Student: What stands out at this site on the DUF1499 domain-containing protein from Flavobacteriales?

Tutor: A tryptophan in a loop, offering a broad aromatic face and a ring NH for hydrogen bonding. All structures and binding outcomes here come from computation, not measurement.

Student: The target is MPNDLGVSSDGQLKLPPSTPNCISSQASIEDKEHYMQPWTYDDPKETMQKLVQCIDEFGDTEIILSEDNYIQAVFTTGWMRWKDDVEFYLDSTNKLVHFRSASRIGYGDHGVNRKRMERLKELYNN

The starting minibinder is QNYPFAEYFSEEELKEMFIKLFAEFLKRNGKGGKSEEEAQEILDKILEDKSPEERMALLVALIKALAAQ

In silico complex, binder last:
């Protein structure tokens, strides 16, 4: 479990590493390898409950920490069983769901982190 | 502890490679060949409790075993 996960006092998840194995809604929009658009929400309590539901529905997941506006979870990949770290943070100022999905090891992820967030977005919007 | 071909292959490609190599290993070291489906079933049981690192180490060992034959 990496020790550098979490949200700063300024509401920032960790920046993505230089390696292309991380998706971040808070990366620069110009950083096409790492950036993915944040989602929106209306009610923070309903949204946190929905995120937990989406994580559980995704499967092969473990929620490590769940707070009023922050989730840290571990996702296990399909056949190789790599552990990836997924975080959600609710920005109350702009009503955005921020997220970070990162592989723990290796250089590339063959699109796994982006595909994960795309599927989570689909679940979130149902 | 670098696994270079993890950098070159997706999980799906690694899975297919492992199954095909394991089926070949069983064929060379058994009294009859196994289909890829049969090899996958045996491999899934072997890997059931293995970490990703252990799975990669087993794949490397399998490659070395076949290359030695």
């Amino acid at each position: 479990m990496p020790n550098d996960l979490g949200v700063s006092s300024d509401g920032q998840l960790k920046l993505p590493p230089s390696t292309p194995n991380c998706i971040s809604s808070q990366a620069s929009i110009e950083d096409k390898e790492h950036y993915m658009q944040p989602w929106t929400y209306d009610d923070p309590k309903e949204t946190m409950q929905k995120l937990v539901q989406c994580i559980d529905e995704f499967g092969d997941t473990e929620i490590i920490l769940s707070e009023d506006n922050y989730i840290q979870a571990v996702f296990t990949t399909g056949w190789m069983r790599w552990k990836d770290d997924v975080e959600f943070y609710l920005d109350s100022t702009n009503k955005l769901v921020h997220f970070r999905s990162a592989s723990r090891i290796g250089y590339g992820d063959h699109g796994v982190n982006r595909k994960r967030m795309e599927r989570l977005k689909e679940l979130y919007n149902n | 502890q670098n696994y270079p071909f993890a950098e070159y292959f997706s999980e799906e490609e690694l899975k297919e490679m492992f199954i095909k190599l394991f089926a070949e290993f069983l064929k060379r070291n058994g009294k009859g060949g196994k289909s890829e489906e049969e090899a996958q079933e045996i491999l899934d049981k072997i890997l059931e409790d293995k970490s990703p690192e252990e799975r990669m180490a087993l794949l490397v060992a399998l490659i070395k075993a076949l290359a030695a034959q």

How do they meet?

Tutor: That tryptophan, W79, lies against the binder's K15, F18 and L47. The target's M80 and W82 meet helices 2 and 4, while Y107 and H110 meet the end of helix 1. Changes are always in the binder, and residues numbered above 69 are the target's. Each mutant is built on and compared with the reference, the best design so far.

Student: What does Y8F+K15D do?

Tutor: It is predicted to impair binding, and no reliable pose emerges. Y8 only grazes H110, whereas K15 in helix 2 rests on W79. Short, negative aspartate probably suits that ring poorly, though the changes aren't separated.

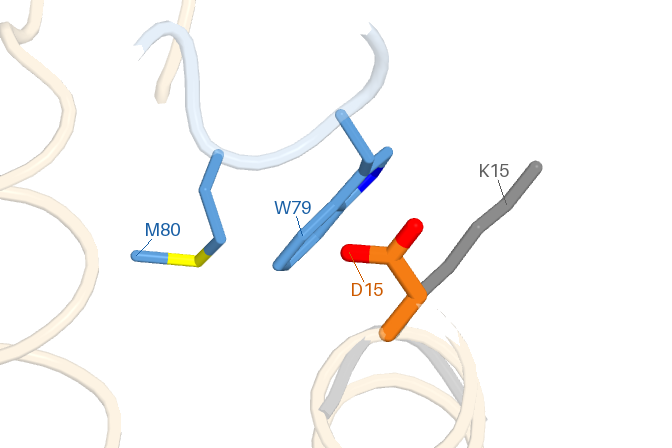
K15D is laid onto the earlier pose near W79 and M80, with the old side chain gray, the new orange and target residues blue. Only one of the repeated predictions is pictured each time, with dashes for its possible hydrogen bonds; the discussion ignores those that don't recur across predictions.

Student: And E7D+L47Q?

Tutor: This pair is predicted to be damaging, with an uncertain placement. Shortening E7 may cost its hydrogen bond to the Y107 backbone, and glutamine in helix 3 replaces a greasy W79 contact with a polar one.

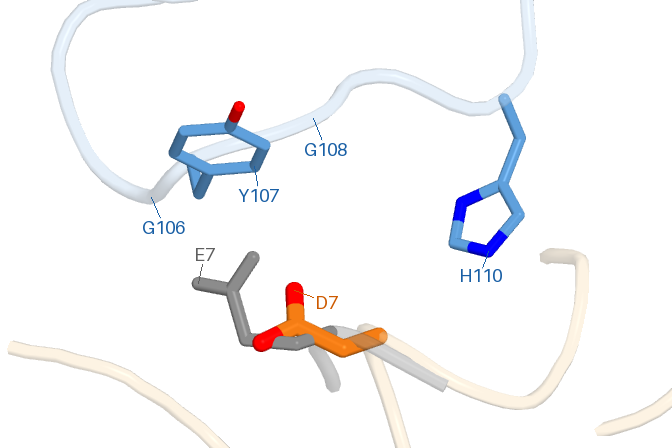
E7D is shown with the target's G106, Y107, G108 and H110.

Student: How about E11D+P52A?

Tutor: It is predicted to improve binding and becomes the reference. In helix 2, D11 keeps glutamate's hydrogen bonds to the W79 and M80 backbone and trades one to T77 for one to W82. The shorter acid may fit this loop more snugly. A52 in helix 4 retains only proline's W82 contact. D44 gains a hydrogen bond to W79, while E7 loses its bond to Y107.

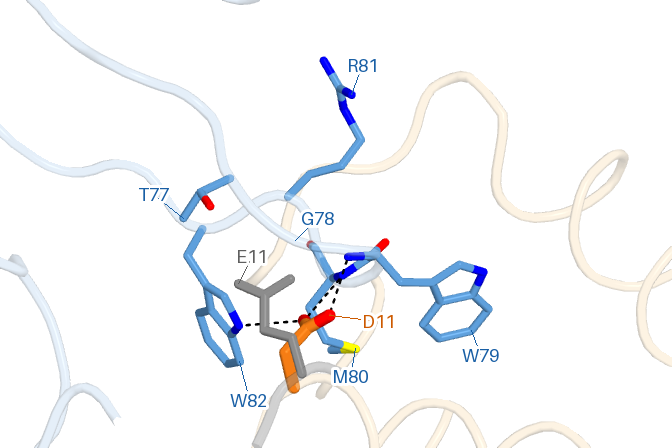
E11D is shown with the target's T77 through W82.

Student: What about K15L+F18V?

Tutor: The mutant is predicted to be very damaging, and its pose is unresolved. Both original helix 2 residues lie against W79, and shorter, branched replacements may cover it less well.

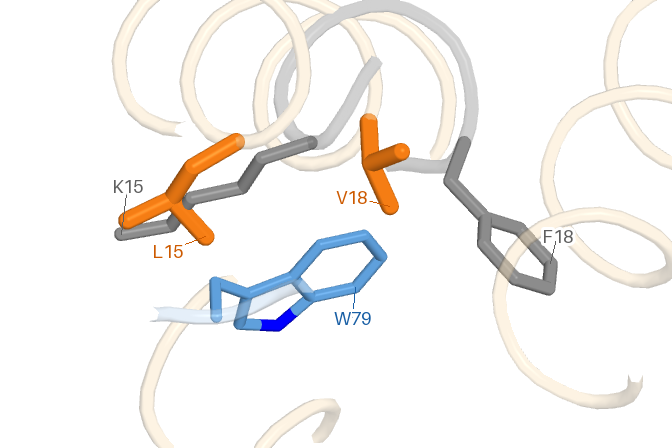
K15L and F18V are shown with the target's W79.

Student: What happens with R55M?

Tutor: It is predicted to be tolerated, ranking about level, so R55 stays. This helix 4 arginine hydrogen bonds to the W79 backbone but sits near the like-charged R81. Methionine gives up both the bond and the repulsion while touching W79 and M80, so the effects may cancel.

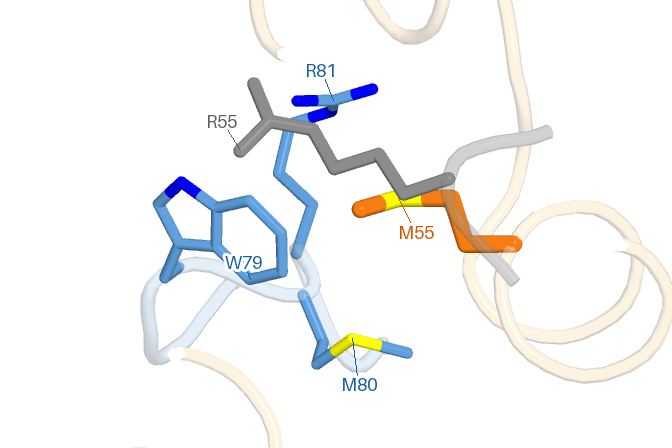
R55M is shown with the target's W79, M80 and R81.

Student: And E7M+D44E?

Tutor: Together they are predicted to be advantageous, and both carry forward. Position 7 moves from G106 to Y107, whose ring suits methionine. In helix 3, E44 keeps the hydrogen bond to W79 and, being longer, also leans against it. Either could be responsible.

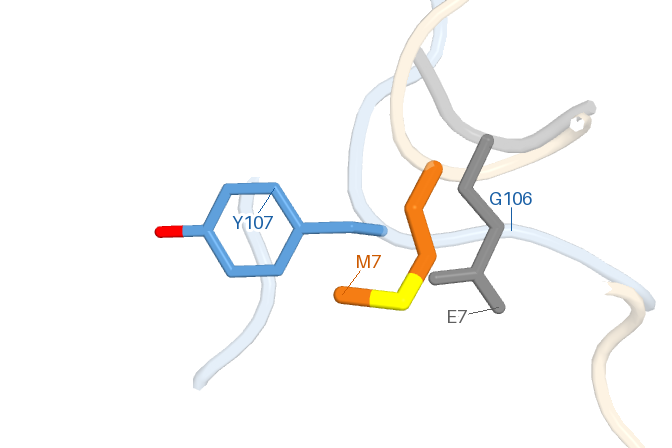
E7M is shown with the target's G106 and Y107.

Student: What comes of F9L+L14W?

Tutor: This is predicted to improve binding, making a new reference. Loop position 9 skims H110 either way. W14 in helix 2 meets M80 and W82 as leucine does, plausibly with more nonpolar surface. The binder's Y8 also gains contacts with Y107 and H110.

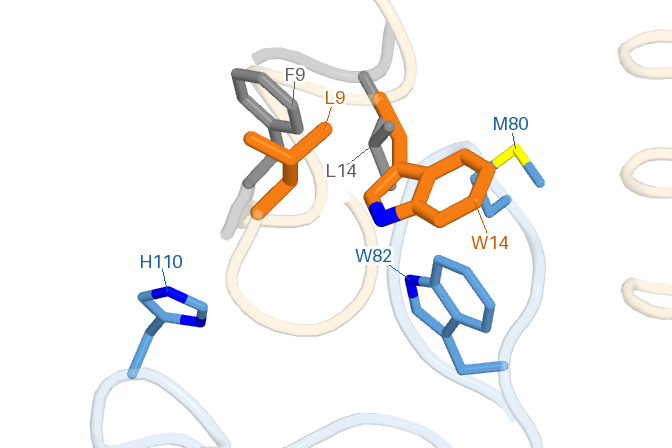
L14W and F9L are shown with the target's M80, W82 and H110.

Student: What does S51Q do?

Tutor: It is predicted to be neutral and isn't kept. Serine in the loop before helix 4 hardly reaches M80, while glutamine hydrogen bonds to R81 and K83. Such bonds may gain little over bonding to water.

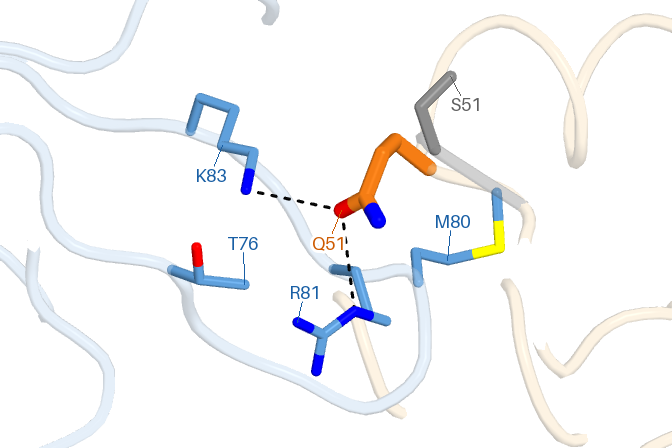
S51Q is shown with the target's T76, M80, R81 and K83.

Student: And L47M+S51Q?

Tutor: The pair is predicted to be tolerated, with no clear gain, so the reference stands. Methionine preserves leucine's nonpolar contact with W79, and Q51 again bonds to R81.

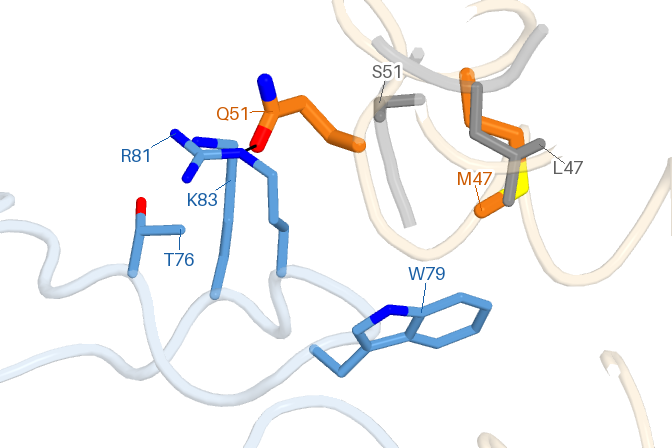
S51Q and L47M are shown with the target's T76, W79, R81 and K83.

Student: How does D11N+R55Y fare?

Tutor: It is predicted to impair binding severely, leaving no trustworthy pose. Asparagine removes the charge from D11's hydrogen bond network, and rigid tyrosine may fit poorly where R55 lies along M80 and R81. Neither can be singled out.

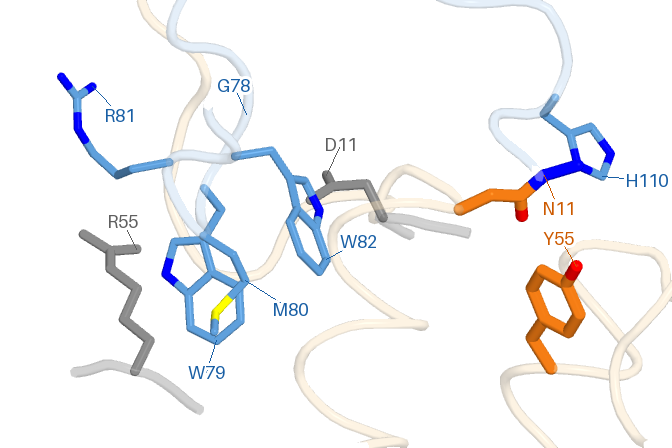
D11N and R55Y are shown with the target's G78 through W82 and H110.

Student: What about A6M+S51Q?

Tutor: This mutant is predicted to be advantageous and takes over as the reference. Q51 bonds to R81 and rests against K83, and A52 forms backbone hydrogen bonds with M80 and R81. Since S51Q alone is neutral, A6M in helix 1 seems to tip the balance. Neither alanine nor methionine there steadily touches the target, so the contacts don't say why.

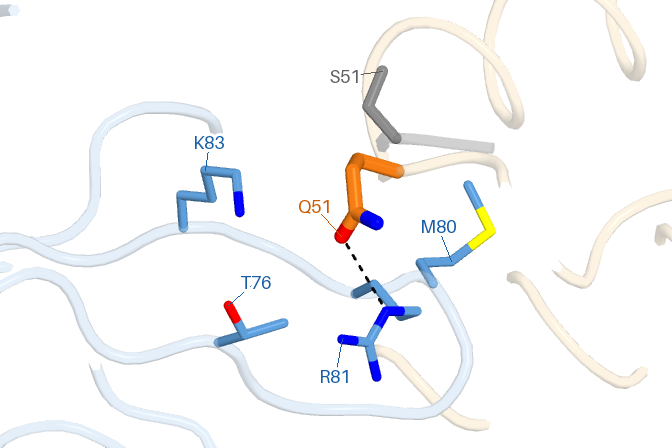
S51Q is shown with the target's T76, M80, R81 and K83.

Student: And L59F?

Tutor: It is predicted to improve binding and is kept. Neither side chain at this helix 4 position makes lasting target contact, but the binder's F18 now reaches M80. The larger ring may adjust the binder's own packing.

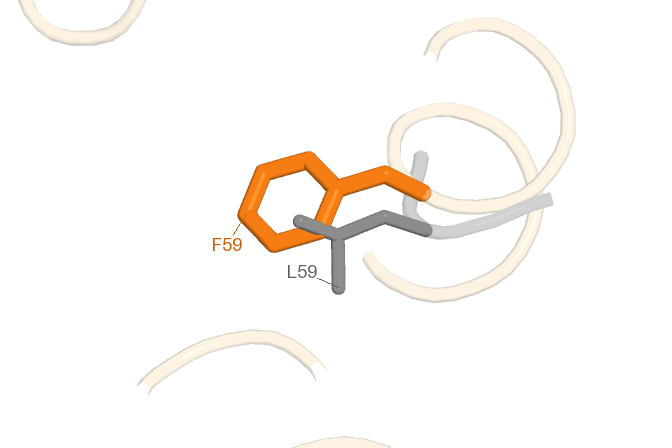
L59F is shown with no target residue close enough to draw.

Student: What does S10A+R55T give?

Tutor: It is predicted to be highly damaging, with no dependable placement. Loop residue S10, which touches H110, loses its hydroxyl. Threonine is probably too short to reach M80 as arginine and methionine do, but the blame may be shared.

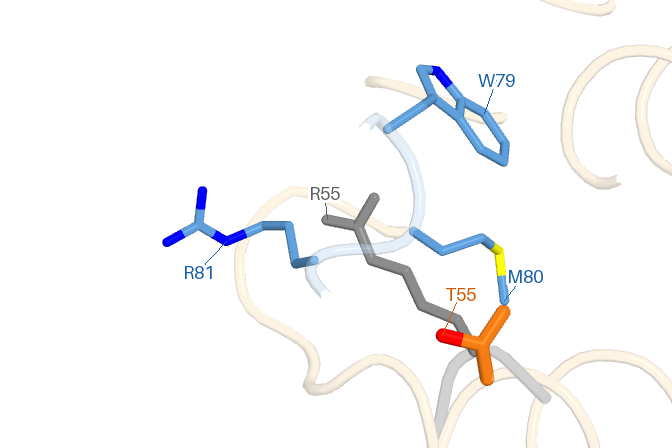
R55T is laid onto the earlier pose near the target's W79, M80 and R81.

Student: How about K50R+M56K?

Tutor: These changes are predicted to impair binding greatly. Loop position 50 just brushes R81 either way. M56 in helix 4 nestles against W82 and I105, whereas lysine only skims M80 and I105. A charge likely suits this nonpolar patch badly.

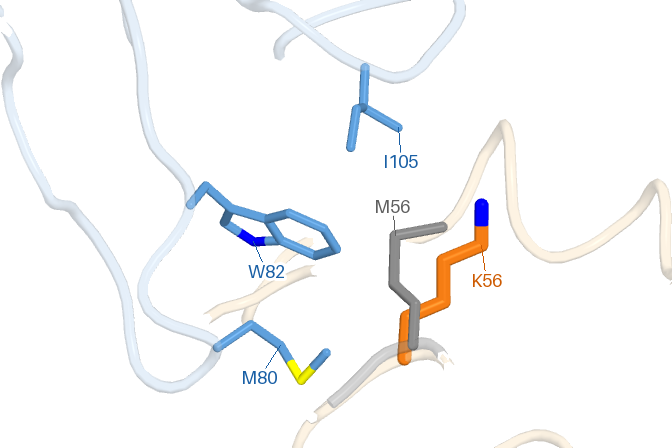
M56K is shown with the target's M80, W82 and I105.

Student: And L9T?

Tutor: It is predicted to be very damaging. Both residues scarcely meet H110, so the contacts offer no explanation. Perhaps a larger hydrophobe, leucine or phenylalanine, supports the binder's loop.

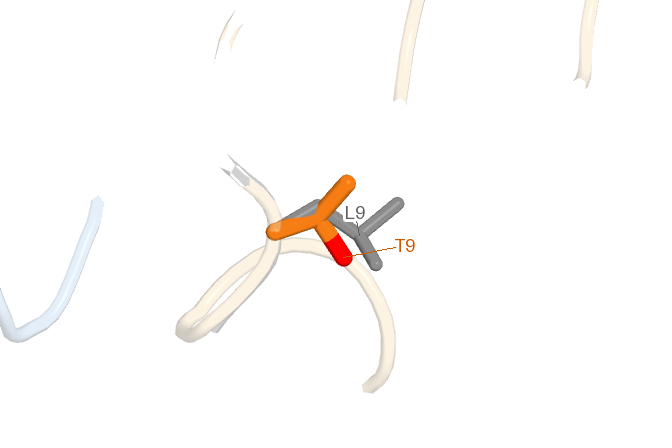
L9T is shown with no target residue near enough to draw.

Student: What about D11E?

Tutor: Restoring glutamate is predicted to impair binding sharply. The hydrogen bonds to W79, M80 and W82 survive, but positions 11 and 44 no longer rest against W79, Q51 loses its K83 bond and M56 leaves I105. The extra carbon may nudge the whole interface apart.

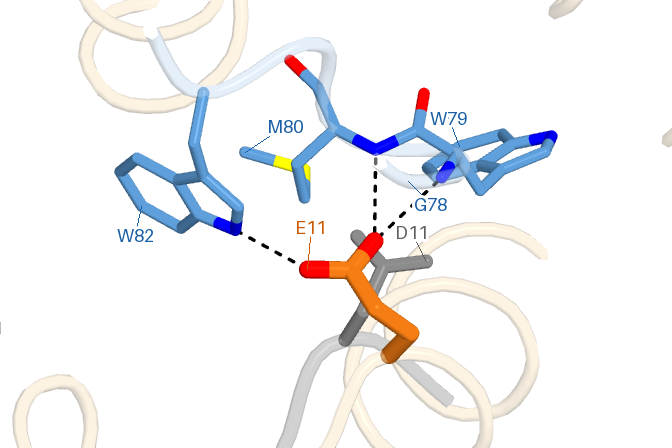
D11E is shown with the target's G78, W79, M80 and W82.

Student: And D11E+W14M?

Tutor: This is also predicted to be strongly damaging, and the pose becomes uncertain. Methionine offers M80 and W82 less surface than tryptophan, but D11E alone could account for the drop.

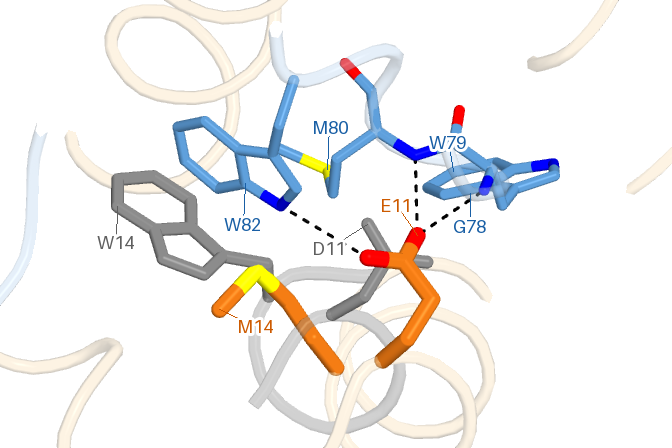
D11E and W14M are shown with the target's G78, W79, M80 and W82.

Student: What does K15I+E53S do?

Tutor: It is predicted to impair binding heavily, without a credible pose. E53 in helix 4 has only a glancing contact with I105, while isoleucine may lack K15's reach along W79. Every mutant replacing K15 loses, though each carries a second change.

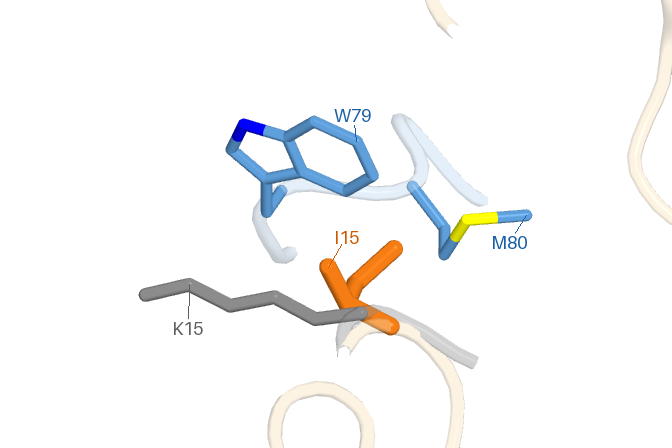
K15I is shown with the target's W79 and M80.

Student: Which design is best overall?

Tutor: The one carrying A6M+E7M+F9L+E11D+L14W+D44E+S51Q+P52A+L59F. It is predicted to bind far better than the start, with a confidently modelled interface.

Its sequence is QNYPFMMYLSDEEWKEMFIKLFAEFLKRNGKGGKSEEEAQEILEKILEDKQAEERMALFVALIKALAAQ

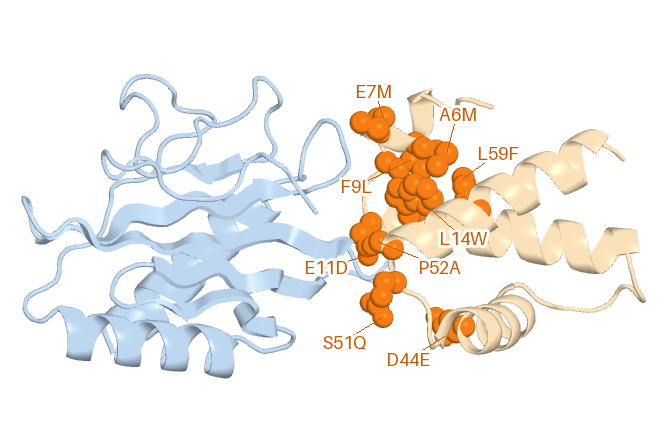
The final complex has the target pale blue, the binder pale orange and side chains differing from the start as orange spheres.

Student: So what does this target want?

Tutor: The predictions favor aspartate at binder position 11, bonding to W82 and the backbone of W79 and M80. They favor surrounding W79 with K15, F18, E44 and leucine or methionine at 47. The nonpolar patch of M80, W82 and I105 suits W14 and M56, with small A52 alongside, while position 55 accepts a long, flexible arginine or methionine. M7 and Y8 cover Y107, and hydrophobic residues at 6, 9 and 59 seem to help indirectly.

They argue against glutamate at 11 in this interface and threonine at 9. Less certainly, since these changes come in pairs, they disfavor lysine at 56, threonine or tyrosine at 55, and shorter or more polar replacements for K15, F18 and L47.